A nanobody against a DNRLRE domain-containing protein

The starting design is a 126-residue nanobody that sits against a set of strands in its target, a DNRLRE domain-containing protein from Syntrophomonadaceae. All structures and binding changes here are computed, not measured.

Target sequence: MATRISWTTGPIASSSDMSSIRILGLNNTSYTRQVSVRLYDLSFTPKRQIFNNTYSLRPFETLTVNLDVSNLEAWEAQASAFSSSVRFYVTGRSSDGRNRPGTTVMNSELIRF

Starting nanobody: EVQLQASGGGLVQAGGSLRLSCAASGRTSGLYAMAWFRQAPGKEREFVTAILLDGGRTSYTDSVKGRFTISRDNAKNTVYLEMNSLKPEDTAVYYCATTEVVIFGRKPTPDDYAYWGQGTQVTVSS

The two are predicted to dock like this:
Amino acid sequence: MATRISWTTGPIASSSDMSSIRILGLNNTSYTRQVSVRLYDLSFTPKRQIFNNTYSLRPFETLTVNLDVSNLEAWEAQASAFSSSVRFYVTGRSSDGRNRPGTTVMNSELIRF
Amino acid sequence: EVQLQASGGGLVQAGGSLRLSCAASGRTSGLYAMAWFRQAPGKEREFVTAILLDGGRTSYTDSVKGRFTISRDNAKNTVYLEMNSLKPEDTAVYYCATTEVVIFGRKPTPDDYAYWGQGTQVTVSS
Repeated sequence: MATRISWTTGPIASSSDMSSIRILGLNNTSYTRQVSVRLYDLSFTPKRQIFNNTYSLRPFETLTVNLDVSNLEAWEAQASAFSSSVRFYVTGRSSDGRNRPGTTVMNSELIRF
Repeated sequence: EVQLQASGGGLVQAGGSLRLSCAASGRTSGLYAMAWFRQAPGKEREFVTAILLDGGRTSYTDSVKGRFTISRDNAKNTVYLEMNSLKPEDTAVYYCATTEVVIFGRKPTPDDYAYWGQGTQVTVSS
């Protein structure tokens, strides 16, 4: 029985030229894995969940999820899976579809919780 | 709240050409892929072609390779389908679809796409 593992970006401030974020999930295992992705609006106390979806990834598949953050002042992204060999990456993106280096949370920077 | 408007269908003789367009409006900033599907009478909706909106990578079902070309206008949230060398078998309602979510390595299915246009009829006479 595999235990659910979760990761968070922690809080991220939006900027005027950030319109979306991109979340990648890689199933780096030989088994089909369930992968969950969540987004929170931090303008509320408690924080408000504004996205929550689960995907079934076949072995070695890559998930990409784009989420509109253009009307958020601050946000937190979370991801979960039942194996630490499912890896995640989060980046902010400008309106022209380019990654924003200052808002990239690489796999090693996500905090397990 | 994404709206898609497809247009450009019609009646054409075999060997002819048509150009379809699909314009996206509403909350488009998260859109990642746009695709065309088609549905012939009595058949299930099937994948035709897709394009990634920020990299331009395209894919085609085998039966249309070399005859159909998908392209995009980055400034207008619009994709086009150029259909050449049309055959009676291409007769169908063509639907455009879009999504924020892609799983790479899979054959596209209608369930992979979140937002759909009304469709436009293409009829190819023999």

Numbering runs sequentially along each chain, without an antibody scheme. The binder's CDR3 lies along a target strand, with E100, V102 and F104 making backbone hydrogen bonds to the target's N66, T64 and T62. In CDR1, R27 forms a salt bridge with target D68, and in CDR2, D54 forms salt bridges with target R22 and R93. Each mutant is made from, and compared with, the baseline, the best design so far. Swapped residues always belong to the binder.

Q: E100 pairs its backbone with target N66 and also rests against that residue. Could E100D strengthen predicted binding?

A: No, it is predicted to reduce binding greatly, and no reliable pose emerges. Aspartate keeps the charge but holds it closer to the backbone, where it may disturb the strand pairing.

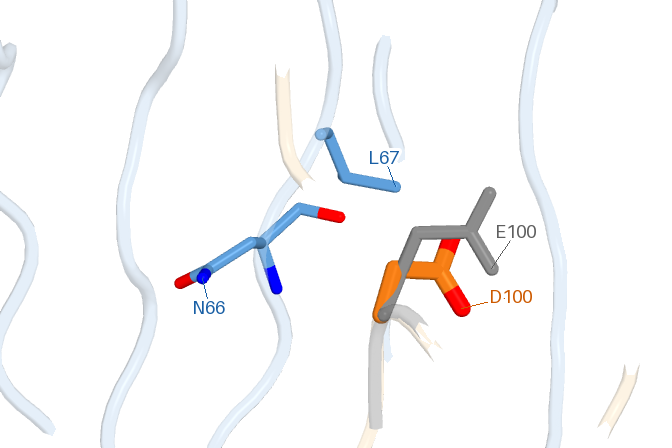
E100D beside target N66 and L67, with the old side chain gray, the new one orange and target residues blue. The close-ups each come from a single predicted structure, whose polar contacts are dashed; the text goes by what most predictions agree on, which may be fewer bonds.

Q: S29 hydrogen-bonds to target D68, V101 packs against target Y55 and V65, and F104 lies on target T62. How would you characterise the outcome of S29Q/V101T/F104R?

A: Predicted binding is impaired. Q29 hydrogen-bonds to target S19 and touches D68, but T101 loses V65, R104 keeps only the backbone bond to T62, and the binder's I103 loses target L63. Reduced nonpolar packing is a plausible cause, though no single swap can be blamed.

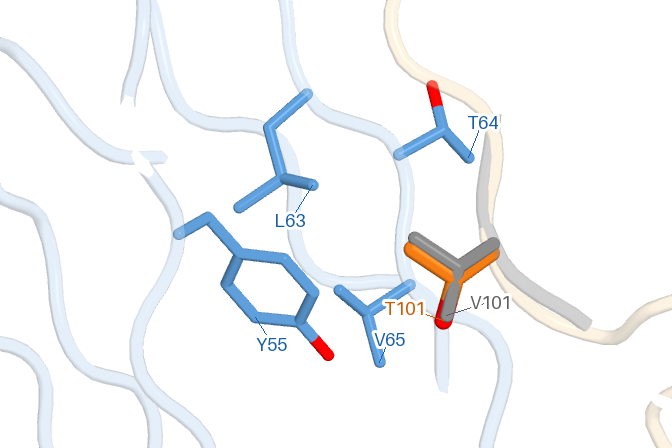
V101T with target Y55, L63, T64 and V65.

Q: S29 in CDR1 offers a hydroxyl to target D68. Does S29D reduce the binder's predicted affinity?

A: Yes, predicted affinity decreases, and the model cannot place the binder with confidence. The swap probably turns a hydrogen bond into repulsion between two carboxylates.

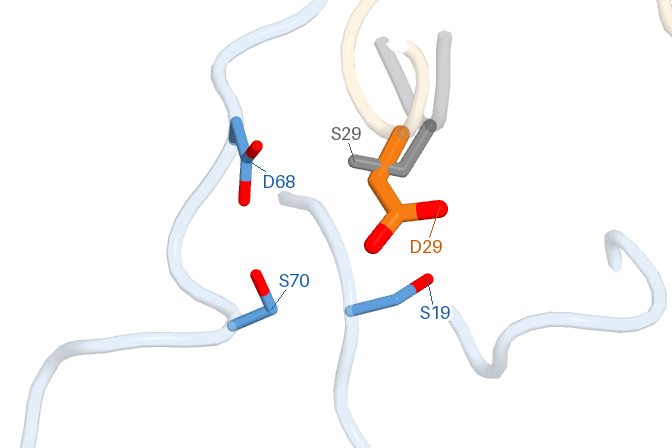
S29D near target S19, D68 and S70.

Q: F104 bonds to target T62 through its backbone and packs against it. Does F104Y hurt modelled binding?

A: No, predicted binding is essentially unchanged. Y104 keeps both contacts and adds packing and a hydrogen bond with target T64. An exposed hydrogen bond may gain little over one to water. The baseline keeps F104.

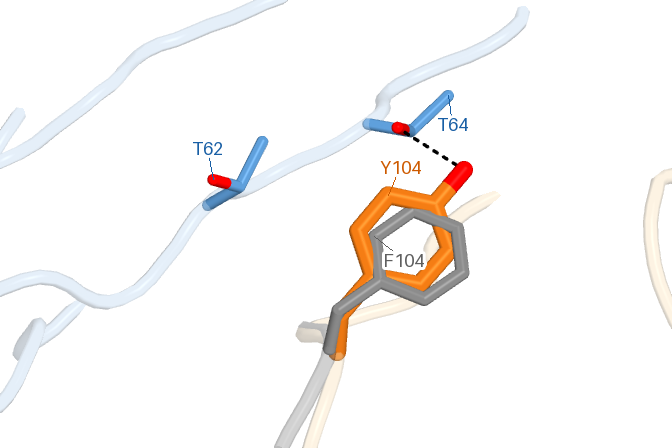
F104Y beside target T62 and T64.

Q: G30 makes a backbone hydrogen bond to target N66, and I103 packs against target L57, E61 and L63. R106 forms a salt bridge with target E61 and bonds to the backbone of S56. Could G30M/I103W/R106Y boost computed binding?

A: No, it is expected to weaken binding severely, leaving no trustworthy pose. Two side chains grow much larger and a salt-bridging charge disappears, so crowding, lost pairing or both could be responsible.

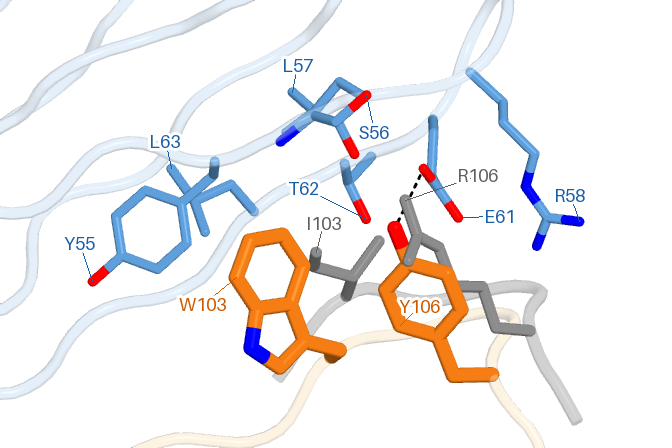
I103W and R106Y with target Y55 to R58 and E61 to L63.

Q: Y32 in CDR1 lies against target R22, T64 and N66. What is the binding outcome of Y32F?

A: Computed binding is about unchanged. F32 touches the same residues, though the binder's F104 stops packing on target T62. The tyrosine hydroxyl appears dispensable, but the baseline stays as it is.

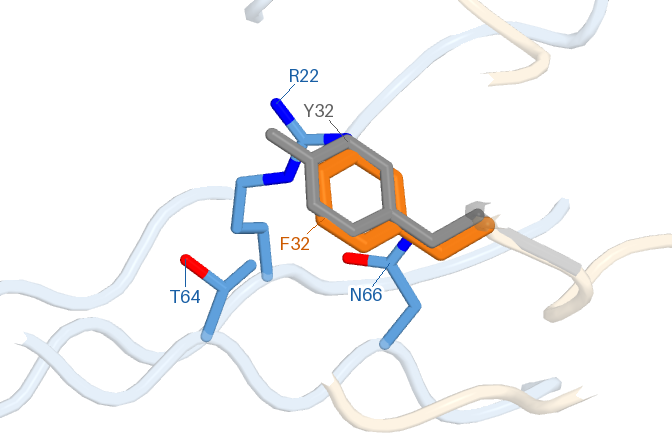
Y32F against target R22, T64 and N66.

Q: R106 reaches target E61 and the S56 backbone, close to the like-charged target R58. Does R106H reduce predicted affinity?

A: Yes, modelled affinity decreases. H106 hydrogen-bonds to E61, but the salt bridge and the S56 bond are gone. Elsewhere, the binder's I103 gains target Y55 and its E100 stops packing on N66. Histidine, shorter and mostly neutral, probably cannot serve both of arginine's partners.

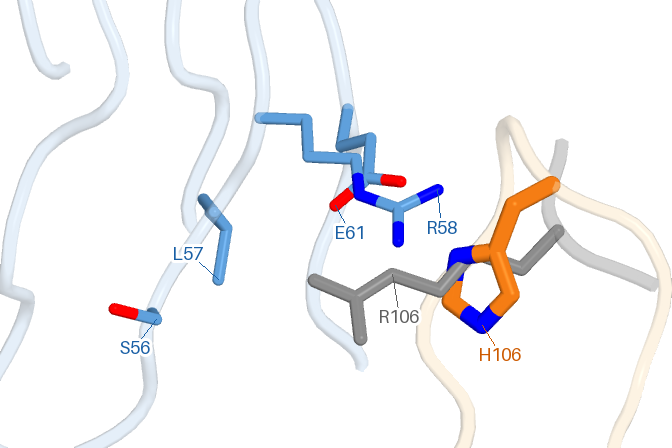
R106H near target S56, L57, R58 and E61.

Q: The ring of F104 rests on target T62. Does F104L hurt computed binding?

A: No, the prediction stays roughly level. L104 retains the backbone bond and the packing with T62, while the binder's I103 loses target L63. An aromatic ring seems unnecessary here. The swap is not carried forward.

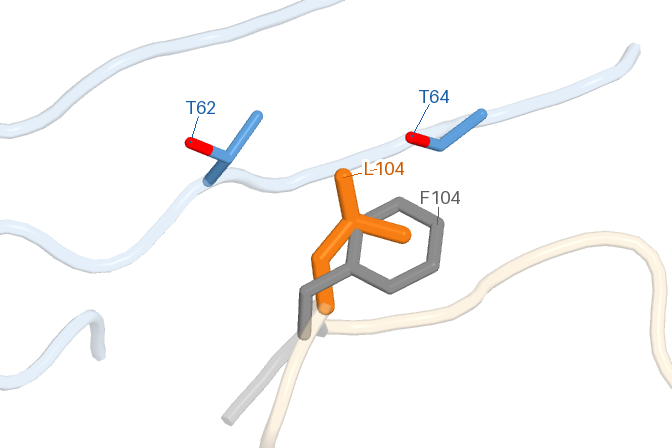
F104L beside target T62 and T64.

Q: R106 pairs its positive charge with target E61 while bonding to the S56 backbone. Could R106K strengthen modelled binding?

A: No, it is predicted to reduce binding. K106 only grazes target R58 and E61. Charge alone is evidently not enough, and the likely difference is arginine's broad guanidinium group, which can donate hydrogen bonds in several directions.

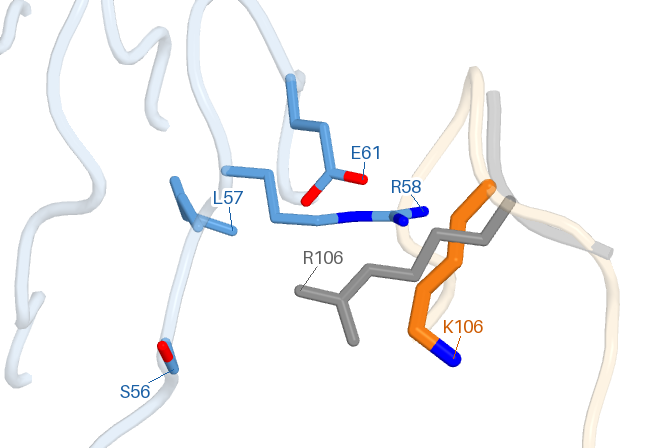
R106K near target S56, L57, R58 and E61.

Q: G30 has no side chain and meets target N66 through a backbone hydrogen bond. How would you characterise the outcome of G30S?

A: Predicted binding improves. S30 keeps that bond and packs against target N66, L67 and D68. A small side chain probably fills unused space and may also steady the loop. This mutant becomes the baseline.

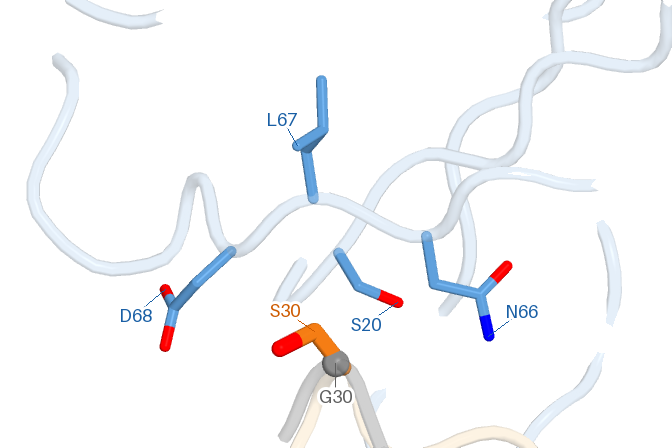
G30S with target S20, N66, L67 and D68.

Q: S29 hydrogen-bonds to target D68, while E100 and F104 pair their backbones with target N66 and T62, F104 also packing there. Does S29N/E100A/F104Y reduce predicted affinity?

A: No, computed affinity increases. N29 packs against target S19 and D68, A100 keeps its backbone bond and packs against N66, and Y104 adds packing and a hydrogen bond with T64. F104Y alone was neutral, which hints at the other swaps or the combination, but the credit cannot be assigned. All three join the baseline.

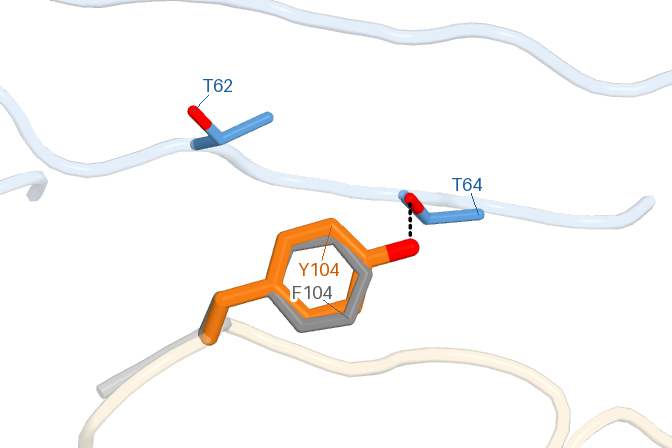
F104Y beside target T62 and T64.

Q: R106 still links target E61 and the S56 backbone. Does R106S hurt modelled binding?

A: Yes, it hurts predicted binding badly, and no dependable pose is found. Serine has neither the charge nor the reach of arginine, so this end of CDR3 probably loses its anchor.

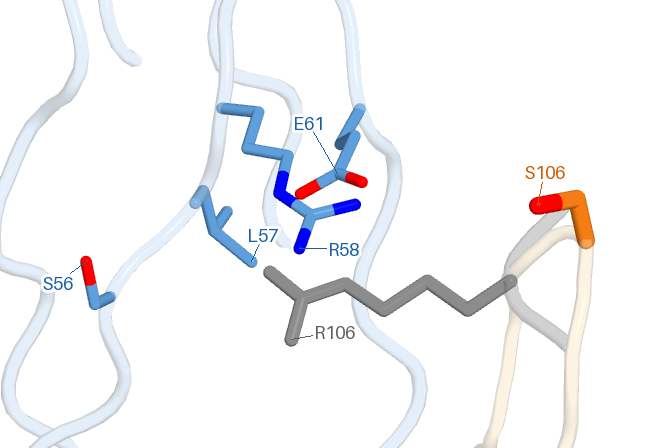
R106S laid onto the earlier design's pose, near target S56, L57, R58 and E61.

Q: N29 sits against target S19 and D68. Could N29D boost predicted binding?

A: No, it is expected to reduce binding. D29 keeps S19 but loses D68. Asparagine and aspartate are nearly the same shape, so this result, like S29D, points to charge repulsion.

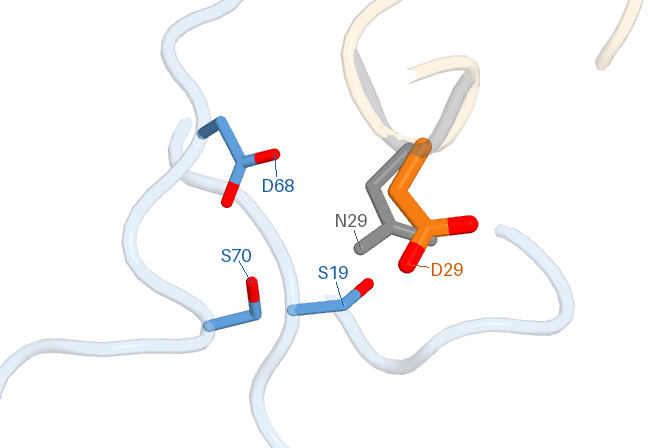
N29D near target S19, D68 and S70.

Q: Y32 covers target R22, T64 and N66 with its ring. What is the binding outcome of Y32A?

A: Modelled binding improves, although A32 merely brushes N66. The binder's N29 gains backbone hydrogen bonds with target S20 and R93, and its D54 now packs against R22. Meanwhile S30 loses its bond to N66 and A100 its packing there. Removing the ring, which Y32F retained, may let the neighbouring loops settle more favourably. Y32A enters the baseline.

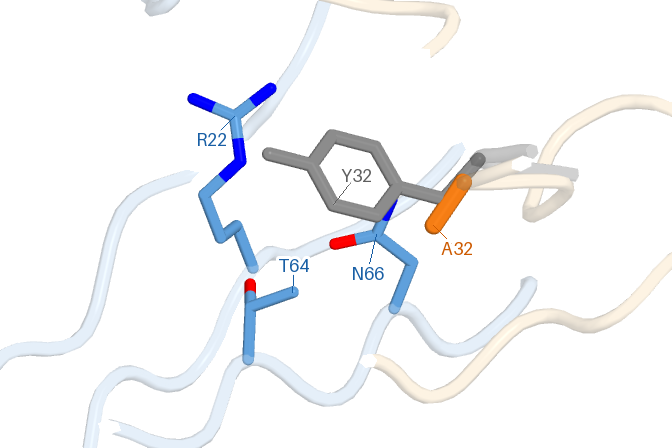
Y32A with target R22, T64 and N66.

Q: V102 pairs its backbone with target T64 and packs against it, while G55 in CDR2 and K107 in CDR3 make no lasting target contact. Does G55D/V102I/K107P reduce computed affinity?

A: No, predicted affinity seems steady. D55 and P107 also stay clear of the target, and I102 keeps the backbone bond without the packing. The binder's S30 regains its bond to N66, and D54 shifts its packing from target R22 to G97. These small exchanges may cancel out. None of the swaps is kept.

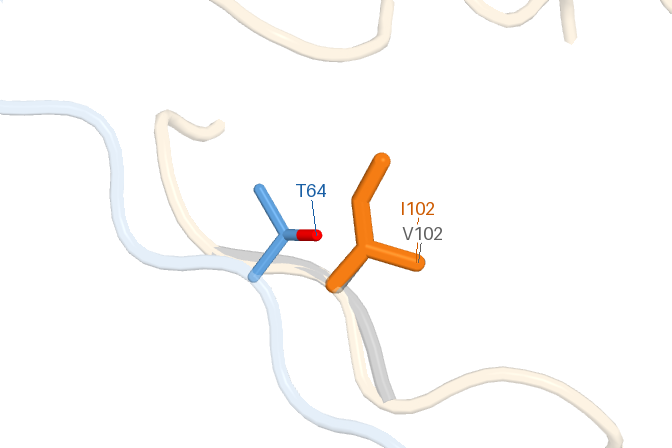
V102I beside target T64.

Q: V102 meets target T64 through both backbone pairing and packing. Does V102I alone hurt predicted binding?

A: No, computed binding is essentially unchanged. I102 again keeps only the backbone bond. S30 regains its bond to target N66, while the binder's framework residue K76 loses one to the backbone of target D96. The strand pairing seems to matter more than an extra carbon, and V102 stays.

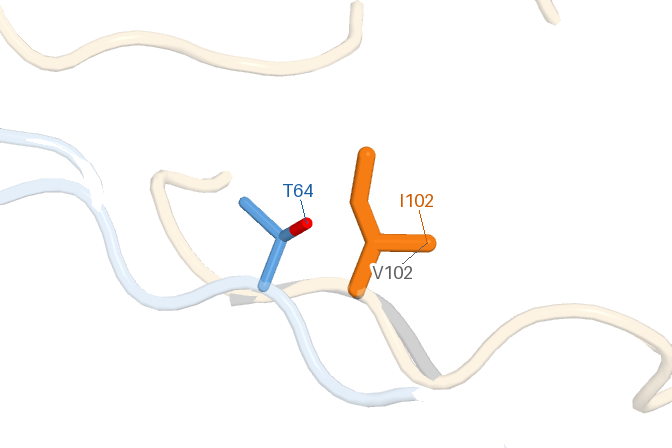
V102I next to target T64.

Q: A32 scarcely reaches target N66, V101 packs against target Y55 and V65, and I103 against target L57, E61 and L63. Could A32L/V101L/I103T strengthen modelled binding?

A: No, predicted binding drops sharply, with no convincing pose. Leucine restores bulk at 32 and changes the branching at 101, while threonine makes 103 smaller and more polar. Any of these could spoil the fit.

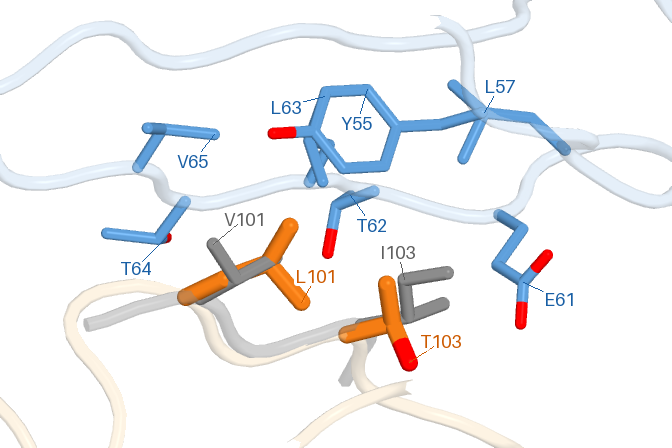
V101L and I103T with target Y55, L57 and E61 to V65.

The best design carries S29N/G30S/Y32A/E100A/F104Y. It has a confidently modelled interface and is predicted to bind far better than the start.

Final nanobody: EVQLQASGGGLVQAGGSLRLSCAASGRTNSLAAMAWFRQAPGKEREFVTAILLDGGRTSYTDSVKGRFTISRDNAKNTVYLEMNSLKPEDTAVYYCATTAVVIYGRKPTPDDYAYWGQGTQVTVSS

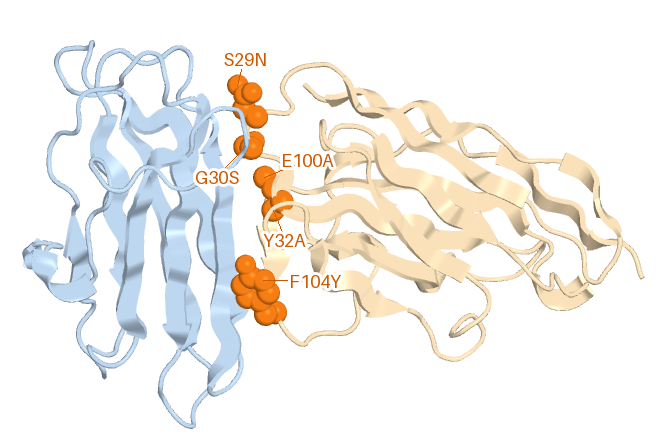
The final complex, with the target pale blue, the binder pale orange and the side chains that differ from the start as orange spheres.

The predictions favor a CDR3 that pairs its backbone with target N66, T64 and T62 through binder positions 100, 102 and 104. Alanine is accommodated at 100, valine or isoleucine at 102, and phenylalanine, tyrosine or leucine at 104. Between them, V101 and I103 cover the target's Y55, V65, L57 and L63. Branched nonpolar residues look safest there, though both were changed only alongside other swaps. Position 106 calls for arginine, which engages target E61 and S56 together.

In CDR1, the predictions favor a neutral polar residue at 29, serine at 30 and alanine in place of a ring at 32. The binder's R27 and D54 keep their salt bridges, to target D68 and to R22 and R93 respectively, but neither was varied. The swaps to avoid are aspartate at 29 or 100 and histidine, lysine or serine at 106.